The target was a DUF7665 domain-containing protein from Xanthomonadales.

Target sequence: MASLDQQAFEADVNSGAFLNGSLSGRWGLLDSLSWPHALIWVRAGDGSRVVLRFELSNYPRTAPTAQPWDPASNAPLSPALWPRGEARVSAAFNPNWNASALYIPCDRVAIQGHEVWRHQHPSMLWDPAVGIHRYVRVVSDLLGSPDYACAQ

Starting minibinder sequence: MNQKLVAKLRREARKAKNKEQRSVLKRYVRWLGKQLGMTDEEIEEFVELVEELVEKYAAEEKAAKAAQ

The predicted pose of the binder on its target:
């Protein structure tokens, strides 16, 4: 039997909002769940899929952290291949800052030391009641924005 | 579970060829959304997405025949 944390995550990926995003082709859960890790792809504005590896310890009470991932080799995506763009996209996908996290308010690692974000970006904060859909939506909005260029 | 359901719905959307089959699919999708605990707004989006898939696959089939 899966842990309560894993059961909560599984319920959230089966939520209506997550399911509708999957059906519309905006994101999807890959089959290789290995708790506390999961792989979720997010469709970018150029039609490509950006795969993220989530670390889900203490889900949903604690925000997850995620990193771009190469599912074929099951390894971190080379920094040279990370999503590129301007402004918010380049800030969020910044391997020079941290190759194992995204610089966004809903990320467990990034939120540390950024209390001002709680006032500036309330809709991007981690919300345990919304769960993984919050994180995935934030990434989807970034990769579908005019700031996004493409993965190289 | 999510991936299997999405794949099934895409297969059913591809199979729906006529008005009656599309109507049956829409009723099934609406029923399914209720079983999954979706809000009314989510159910309406769910139905619209499946209808869009039906139209997409019909267009793809027509294009494929024209290319033969």
């Amino acid at each position: 039997m899966a842990s309560l944390d894993q059961q909560a995550f599984e319920a959230d990926v089966n939520s209506g909002a997550f399911l509708n995003g999957s059906l519309s082709g905006r994101w999807g859960l890959l089959d290789s769940l290995s708790w506390p890790h999961a792989l979720i792809w997010v469709r970018a504005g150029d039609g490509s899929r950006v795969v993220l590896r989530f670390e889900l310890s203490n889900y949903p009470r604690t925000a997850p952290t995620a990193q771009p991932w190469d599912p074929a080799s099951n390894a971190p995506l080379s920094p040279a291949l990370w999503p590129r763009g301007e402004a918010r996209v380049s800030a969020a996908f910044n391997p020079n800052w941290n190759a194992s996290a995204l610089y966004i308010p809903c990320d467990r690692v990034a939120i540390q030391g950024h209390e001002v974000w709680r006032h500036q970006h309330p809709s991007m904060l981690w919300d345990p009641a919304v769960g993984i859909h919050r994180y995935v939506r934030v990434v989807s909005d970034l990769l579908g924005s005019p700031d996004y260029a493409c993965a190289q | 579970m999510n991936q299997k359901l999405v794949a099934k719905l895409r297969r059913e959307a591809r199979k729906a060829k006529n008005k009656e089959q599309r109507s049956v699919l829409k009723r099934y999708v609406r029923w399914l959304g209720k079983q999954l605990g979706m809000t009314d707004e989510e159910i309406e989006e769910f139905v619209e997405l499946v209808e869009e898939l039906v139209e997409k696959y019909a267009a793809e089939e027509k294009a494929a025949k024209a290319a033969q």

Every structure and every effect on binding described here was computed rather than measured.

## Mutant 1: M38F and L49M

The binder's Met38, in a loop, lay against the target's Gly16 and Leu19, while Leu49 in helix 3 met the target's Asn20, Leu23 and Ser24. With M38F and L49M together, the design ranked lower than the starting sequence, which remained the incumbent. No reliable binding mode emerged, and neither mutation could be singled out as the cause.

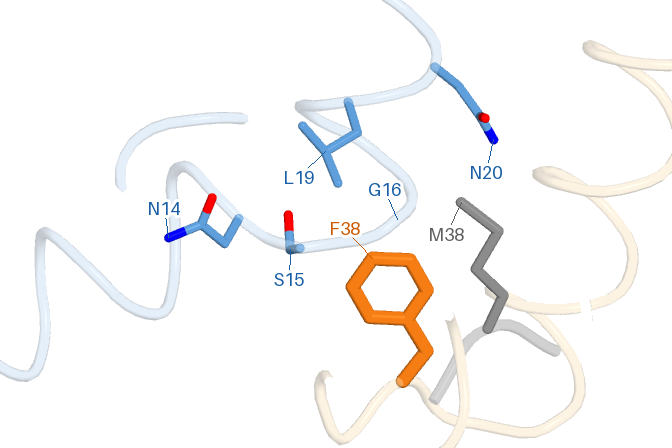
M38F beside target Gly16, Leu19 and Asn20, with the old side chain in gray, the new one in orange and target residues in blue. These views use one predicted model apiece and draw its polar contacts as dashes; the description keeps to bonds found in a majority of the models.

## Mutant 2: N2H

Asn2, at the start of binder helix 1, hydrogen-bonded to the target's Val13 backbone and, through its own backbone, to Asn14. N2H ranked about level with the incumbent and was not kept. Histidine rested against the target's Leu19 and Leu29 instead, apparently an even exchange of hydrogen bonds for ring packing.

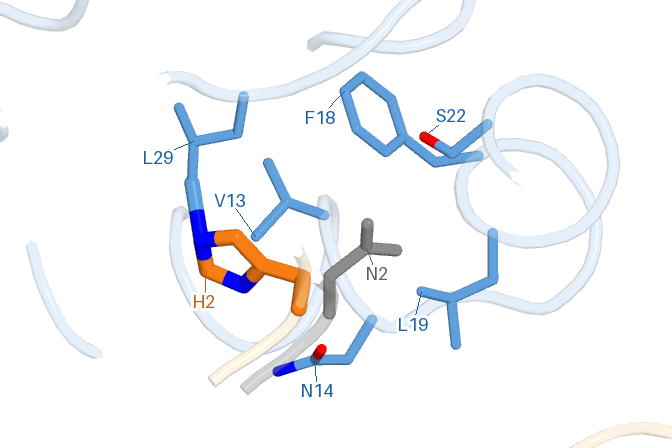
N2H among target Val13, Asn14, Leu19 and Leu29.

## Mutant 3: E42Y

E42Y replaced a helix 3 glutamate that touched the target's Gly16 and made a backbone hydrogen bond to its Asn20. The mutant underperformed in silico and was dropped. Its placement on the target was uncertain; a rigid aromatic ring may have been hard to fit so close to the target helix.

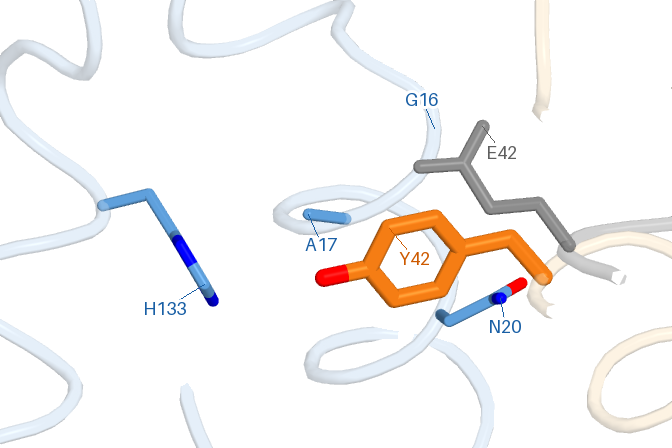
E42Y near target Gly16, Ala17 and Asn20.

## Mutant 4: Q3H and L53V

Gln3 in binder helix 1 lay along the target's Leu29, Leu30 and Asp31, hydrogen-bonding to the Leu29 backbone. Leu53 in helix 3 touched the target's Leu23. The Q3H and L53V pair ranked worse, leaving the incumbent in place. The model could not settle on a complex. Histidine may have missed the backbone bond, or valine may have fallen short of Leu23.

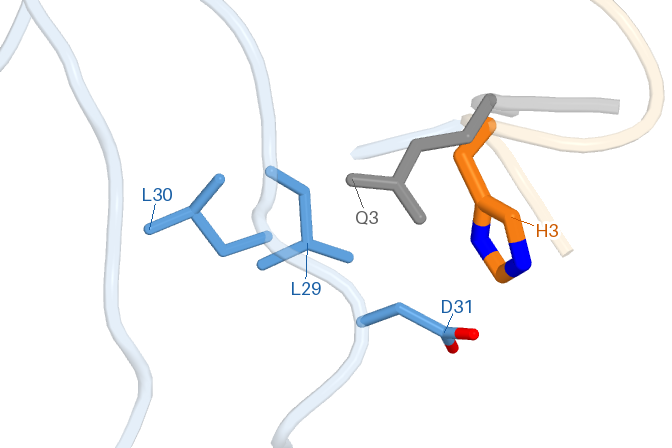
Q3H beside target Leu29, Leu30 and Asp31.

## Mutant 5: L53W

L53W put tryptophan in place of the same binder leucine next to the target's Leu23. It ranked below the incumbent and was discarded. With no dependable pose to inspect, crowding by the large indole ring was only a plausible explanation.

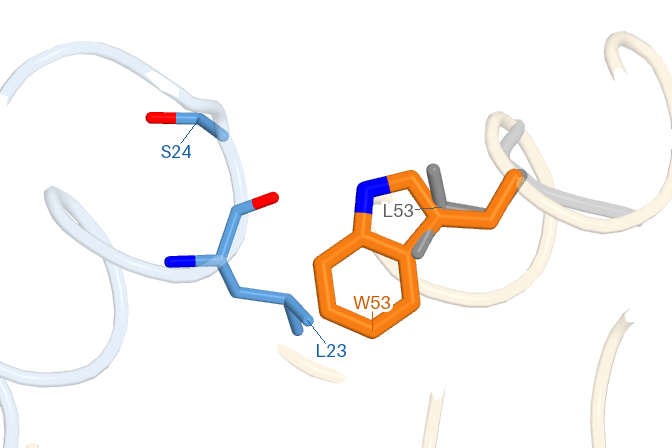
L53W near target Leu23 and Ser24, with the mutant laid onto the earlier design's pose.

## Mutant 6: V6I and V50F

Val6 in binder helix 1 sat against the target's Ser22 and Leu23, and Val50 in helix 3 only grazed Leu23. Combining V6I with V50F outperformed the incumbent in silico, and both mutations were carried forward.

Ile6 kept the same partners, Phe50 still made only marginal contact, and the binder's Phe46 gained contact with the target's Asn20. The larger hydrophobic side chains may have filled space around Leu23 or firmed up the binder's core, but the credit could not be divided.

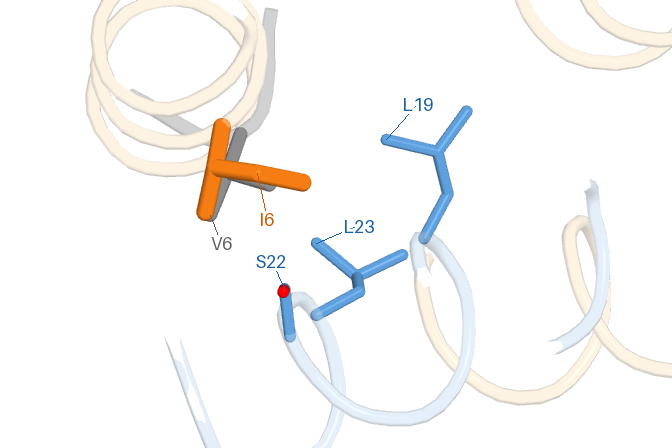
V6I against target Leu19, Ser22 and Leu23.

## Mutant 7: N2L and L9I

In the new incumbent, Asn2 hydrogen-bonded to the target's Val13 backbone and Asn14, and also touched Leu19. Leu9, further along helix 1, met the target's Leu23. N2L with L9I left the ranking essentially unchanged and was not adopted. The binder took a different pose, in which neither new residue kept steady contact with the target. A similar rank therefore did not imply a similar interface.

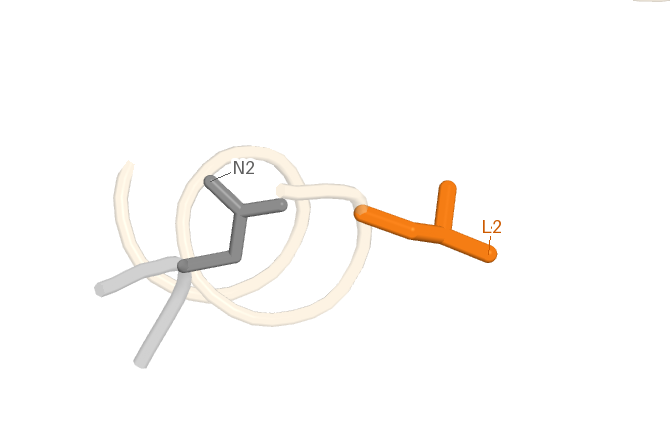
N2L, with the old binder laid onto the new pose and no target residue near enough to draw.

## Mutant 8: L49T

L49T placed a small polar side chain where the binder's leucine had contacted the target's Asn20, Leu23 and Ser24. This mutant ranked far higher and became the incumbent.

Thr49 hydrogen-bonded to Asn20 while still touching Leu23 and Ser24. Threonine offers both a hydroxyl and a methyl group, which probably suited a patch where polar residues flank a leucine. Helix 1 also adjusted: Gln3 gained a hydrogen bond to the target's Ser22 and contact with Gly28, and Ile6 reached Leu19. In exchange, Asn2 lost its bond to the target's Val13, and Gln3 let go of Asp31.

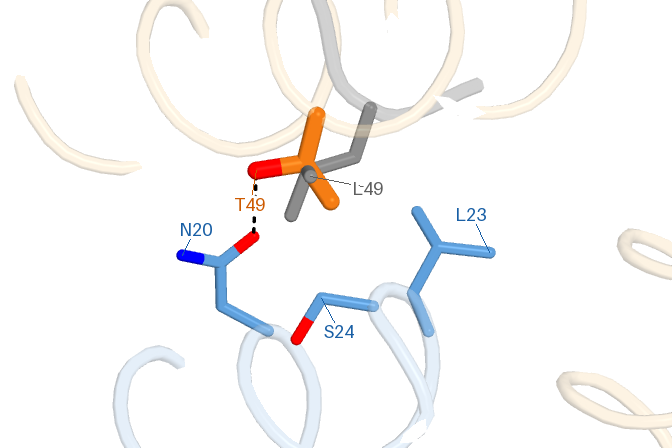
L49T beside target Asn20, Leu23 and Ser24.

## Mutant 9: K4R and F50L

The binder's Lys4 in helix 1 brushed the target's Asp31, and Phe50 was at the fringe of Leu23. The K4R and F50L mutant ranked far worse and was set aside.

Arg4 found no lasting partner, and Leu50 remained peripheral. Gln3 lost the target's Ser22 and Gly28 and returned to Asp31, while Asn2 regained its bond to Val13, partly undoing the preceding adjustment. Phe50 may have been supporting that arrangement from within the binder, although an effect of K4R could not be excluded.

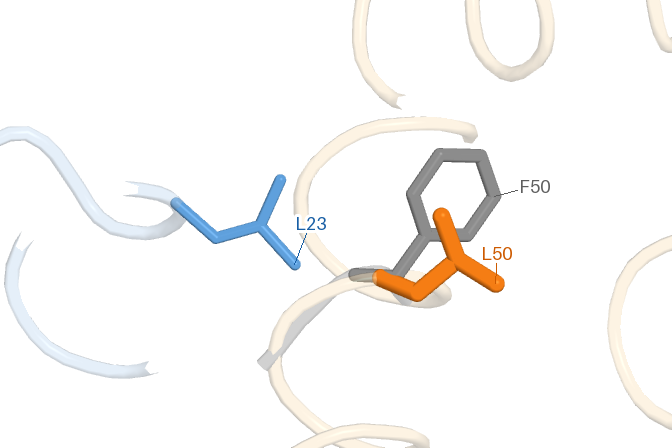
F50L next to target Leu23.

## Mutant 10: R10Y

Arg10 in binder helix 1 hydrogen-bonded to the backbone of the target's Leu23, but also lay near the like-charged target Arg43. R10Y ranked lower, so arginine stayed. The pose changed, and Tyr10 had no consistent target contact. The backbone hydrogen bond was probably worth more than relief from the charge repulsion.

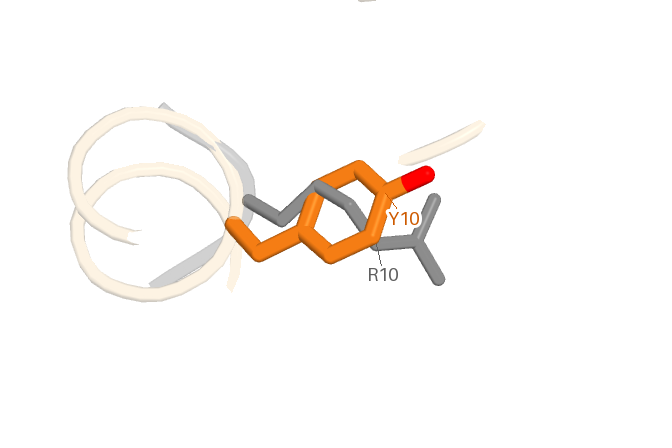
R10Y, with the old binder laid onto the new pose and no target residue within drawing range.

## Mutant 11: K4Q and F50Y

K4Q and F50Y revisited the binder residues that lightly touched the target's Asp31 and Leu23, respectively. The pair underperformed by a wide margin in silico and was rejected.

Gln4 made no stable contact, whereas Tyr50 engaged Leu23 more fully. However, Gln3 again lost the target's Ser22 and Gly28, and Ile6 lost Leu19. The added hydroxyl may have disturbed packing between the binder's helices, though this mutant, like mutant 9, also lacked Lys4.

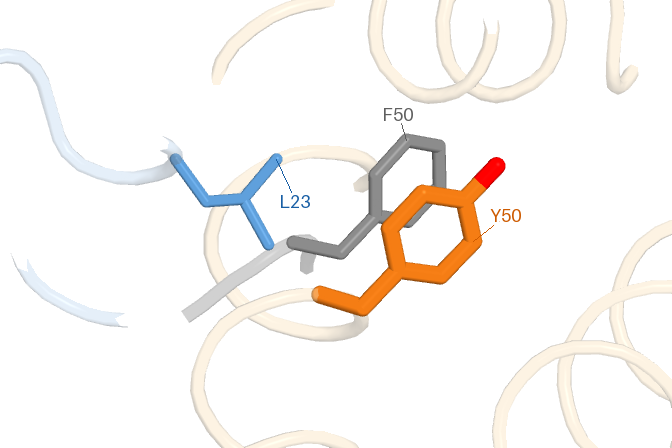
F50Y beside target Leu23.

## Mutant 12: F46Y

Phe46 in binder helix 3 covered the target's Leu19, Asn20 and Leu23. F46Y, which added only a hydroxyl, ranked far below the incumbent and was not retained.

Tyr46 had no steady hold on the target. The binder's Asn2 and Ile6 also lost the target's Leu19, and Leu9 lost Leu23. A hydroxyl is costly to bury without a hydrogen-bond partner, and here it probably disrupted the hydrophobic center of the interface.

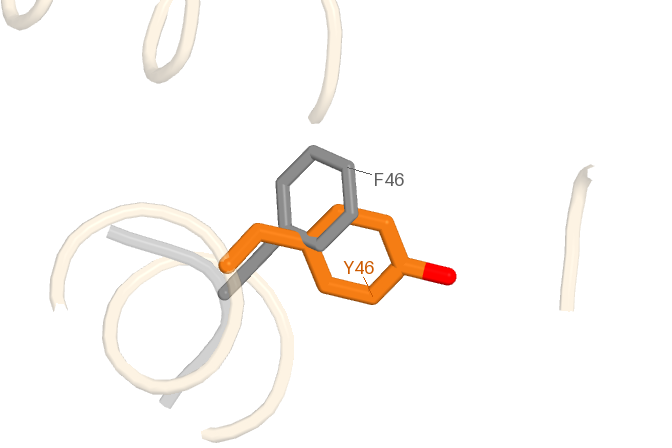
F46Y, with the old binder laid onto the new pose and no target residue close enough to appear.

## Mutant 13: N2Y and F50M

The incumbent's Asn2 leaned on the target's Leu19, and Phe50 skimmed Leu23. N2Y with F50M ranked worse, and the incumbent stood.

Tyr2 reached the target's Val13, Phe18, Leu19, Ser22 and Leu29, hydrogen-bonding to Ser22 and the Leu29 backbone, while Met50 stayed marginal. The pose shifted, and Gln3 lost its Ser22 bond and its packing against Gly28 and Leu29. Tyrosine may have displaced a useful neighbor, or the loss of Phe50 may have outweighed its new contacts.

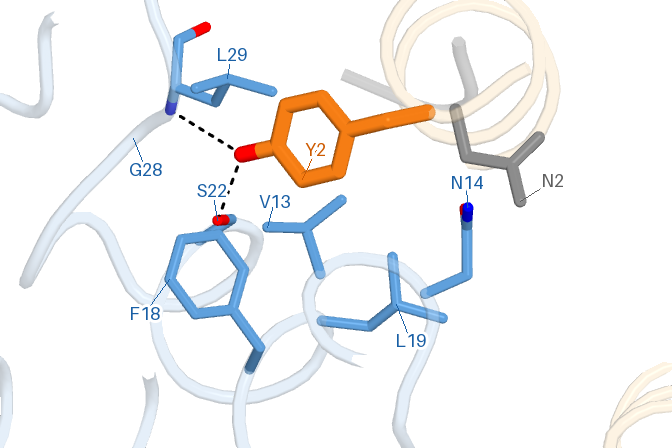
N2Y among target Val13, Phe18, Leu19, Ser22 and Leu29.

## Mutant 14: L53W

L53W was tried again, now in a binder whose Leu53 only just reached the target's Leu23. It ranked far lower and was again discarded. Once more, no trustworthy pose was found. Tryptophan thus seemed a poor fit in either background, perhaps because of its bulk.

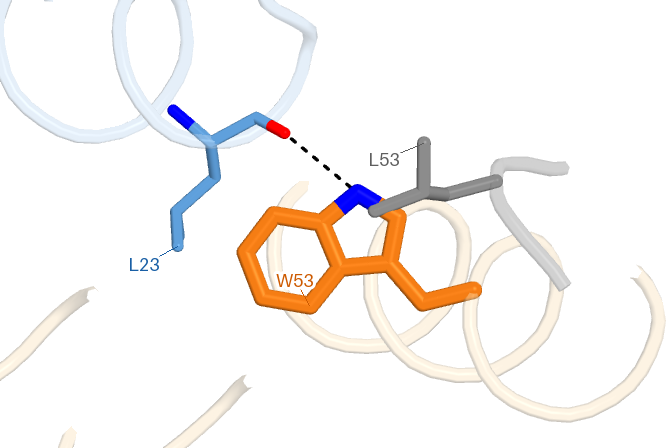
L53W near target Leu23.

## Mutant 15: M38F

M38F returned on its own, replacing the binder's loop methionine over the target's Gly16 and Leu19. The mutant ranked better and took over as incumbent.

Phe38 touched the same residues. Glycine has no side chain, so a flat ring could plausibly lie close to the helix there while also covering Leu19. This result cast suspicion on L49M in mutant 1, although the background had changed in the meantime.

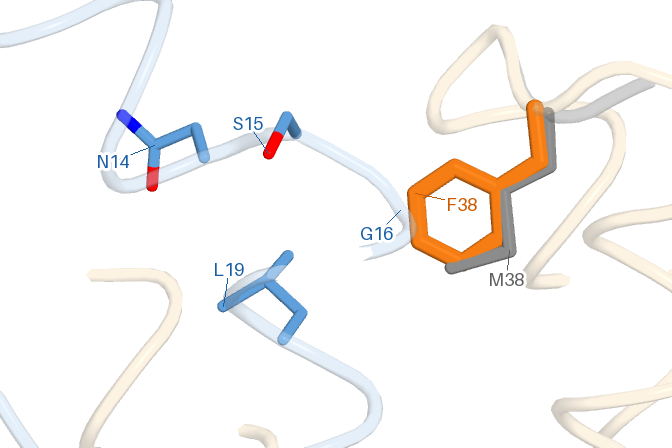
M38F beside target Gly16 and Leu19.

## Mutant 16: E45Y and L53Y

In binder helix 3, Glu45 made glancing contact with the target's Asn20, as did Leu53 with Leu23. E45Y with L53Y ranked far worse and was not kept. The binder adopted another pose, with neither tyrosine steadily touching the target. An unfavorable aromatic at position 53 would agree with the tryptophan results, but E45Y could also have contributed.

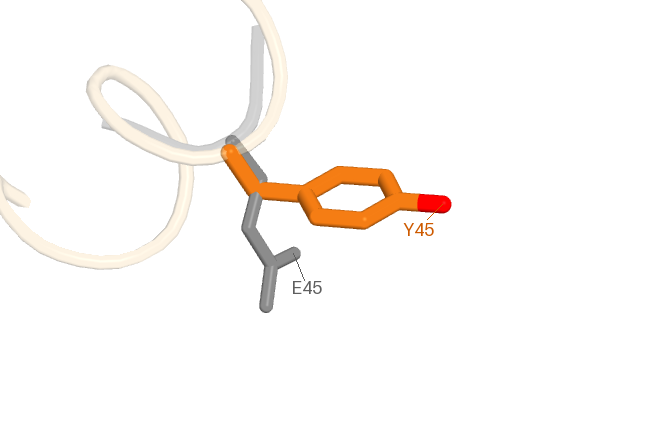
E45Y, with the old binder laid onto the new pose and no target residue near enough to show.

## The final design and the target's preferences

The best design was mutant 15, carrying V6I, M38F, L49T and V50F. It ranked far higher than the starting binder, and its interface was predicted with confidence.

Final sequence: MNQKLIAKLRREARKAKNKEQRSVLKRYVRWLGKQLGFTDEEIEEFVETFEELVEKYAAEEKAAKAAQ

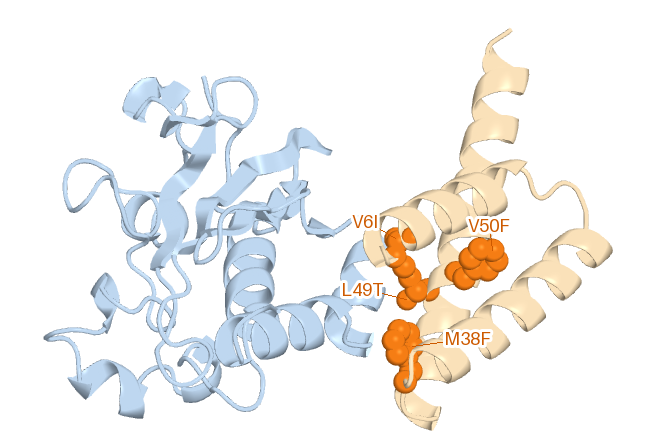
The final complex, with the target in pale blue, the binder in pale orange and the side chains that differ from the start as orange spheres.

The predictions favored hydrophobic cover for the target helix bearing Gly16, Leu19 and Leu23. The binder supplied it with aliphatic Ile6 and Leu9 and the unsubstituted rings of Phe38 and Phe46. Phe50 had little direct contact, yet every mutant that replaced it ranked lower, always alongside a second mutation.

Around this center, the predictions favored well-placed hydrogen bonds: from the binder's small Thr49 to the target's Asn20, from Gln3 to Ser22 and the Leu29 backbone, and from Arg10 to the Leu23 backbone. Binder position 2 appeared more forgiving, accepting histidine as readily as asparagine.

The clearest substitutions to avoid were tyrosine at binder positions 10, 42 and 46 and tryptophan at 53, where no replacement for leucine helped. Overall, the predictions favored a close fit over the target's exposed leucines, with polar groups placed where they had a partner.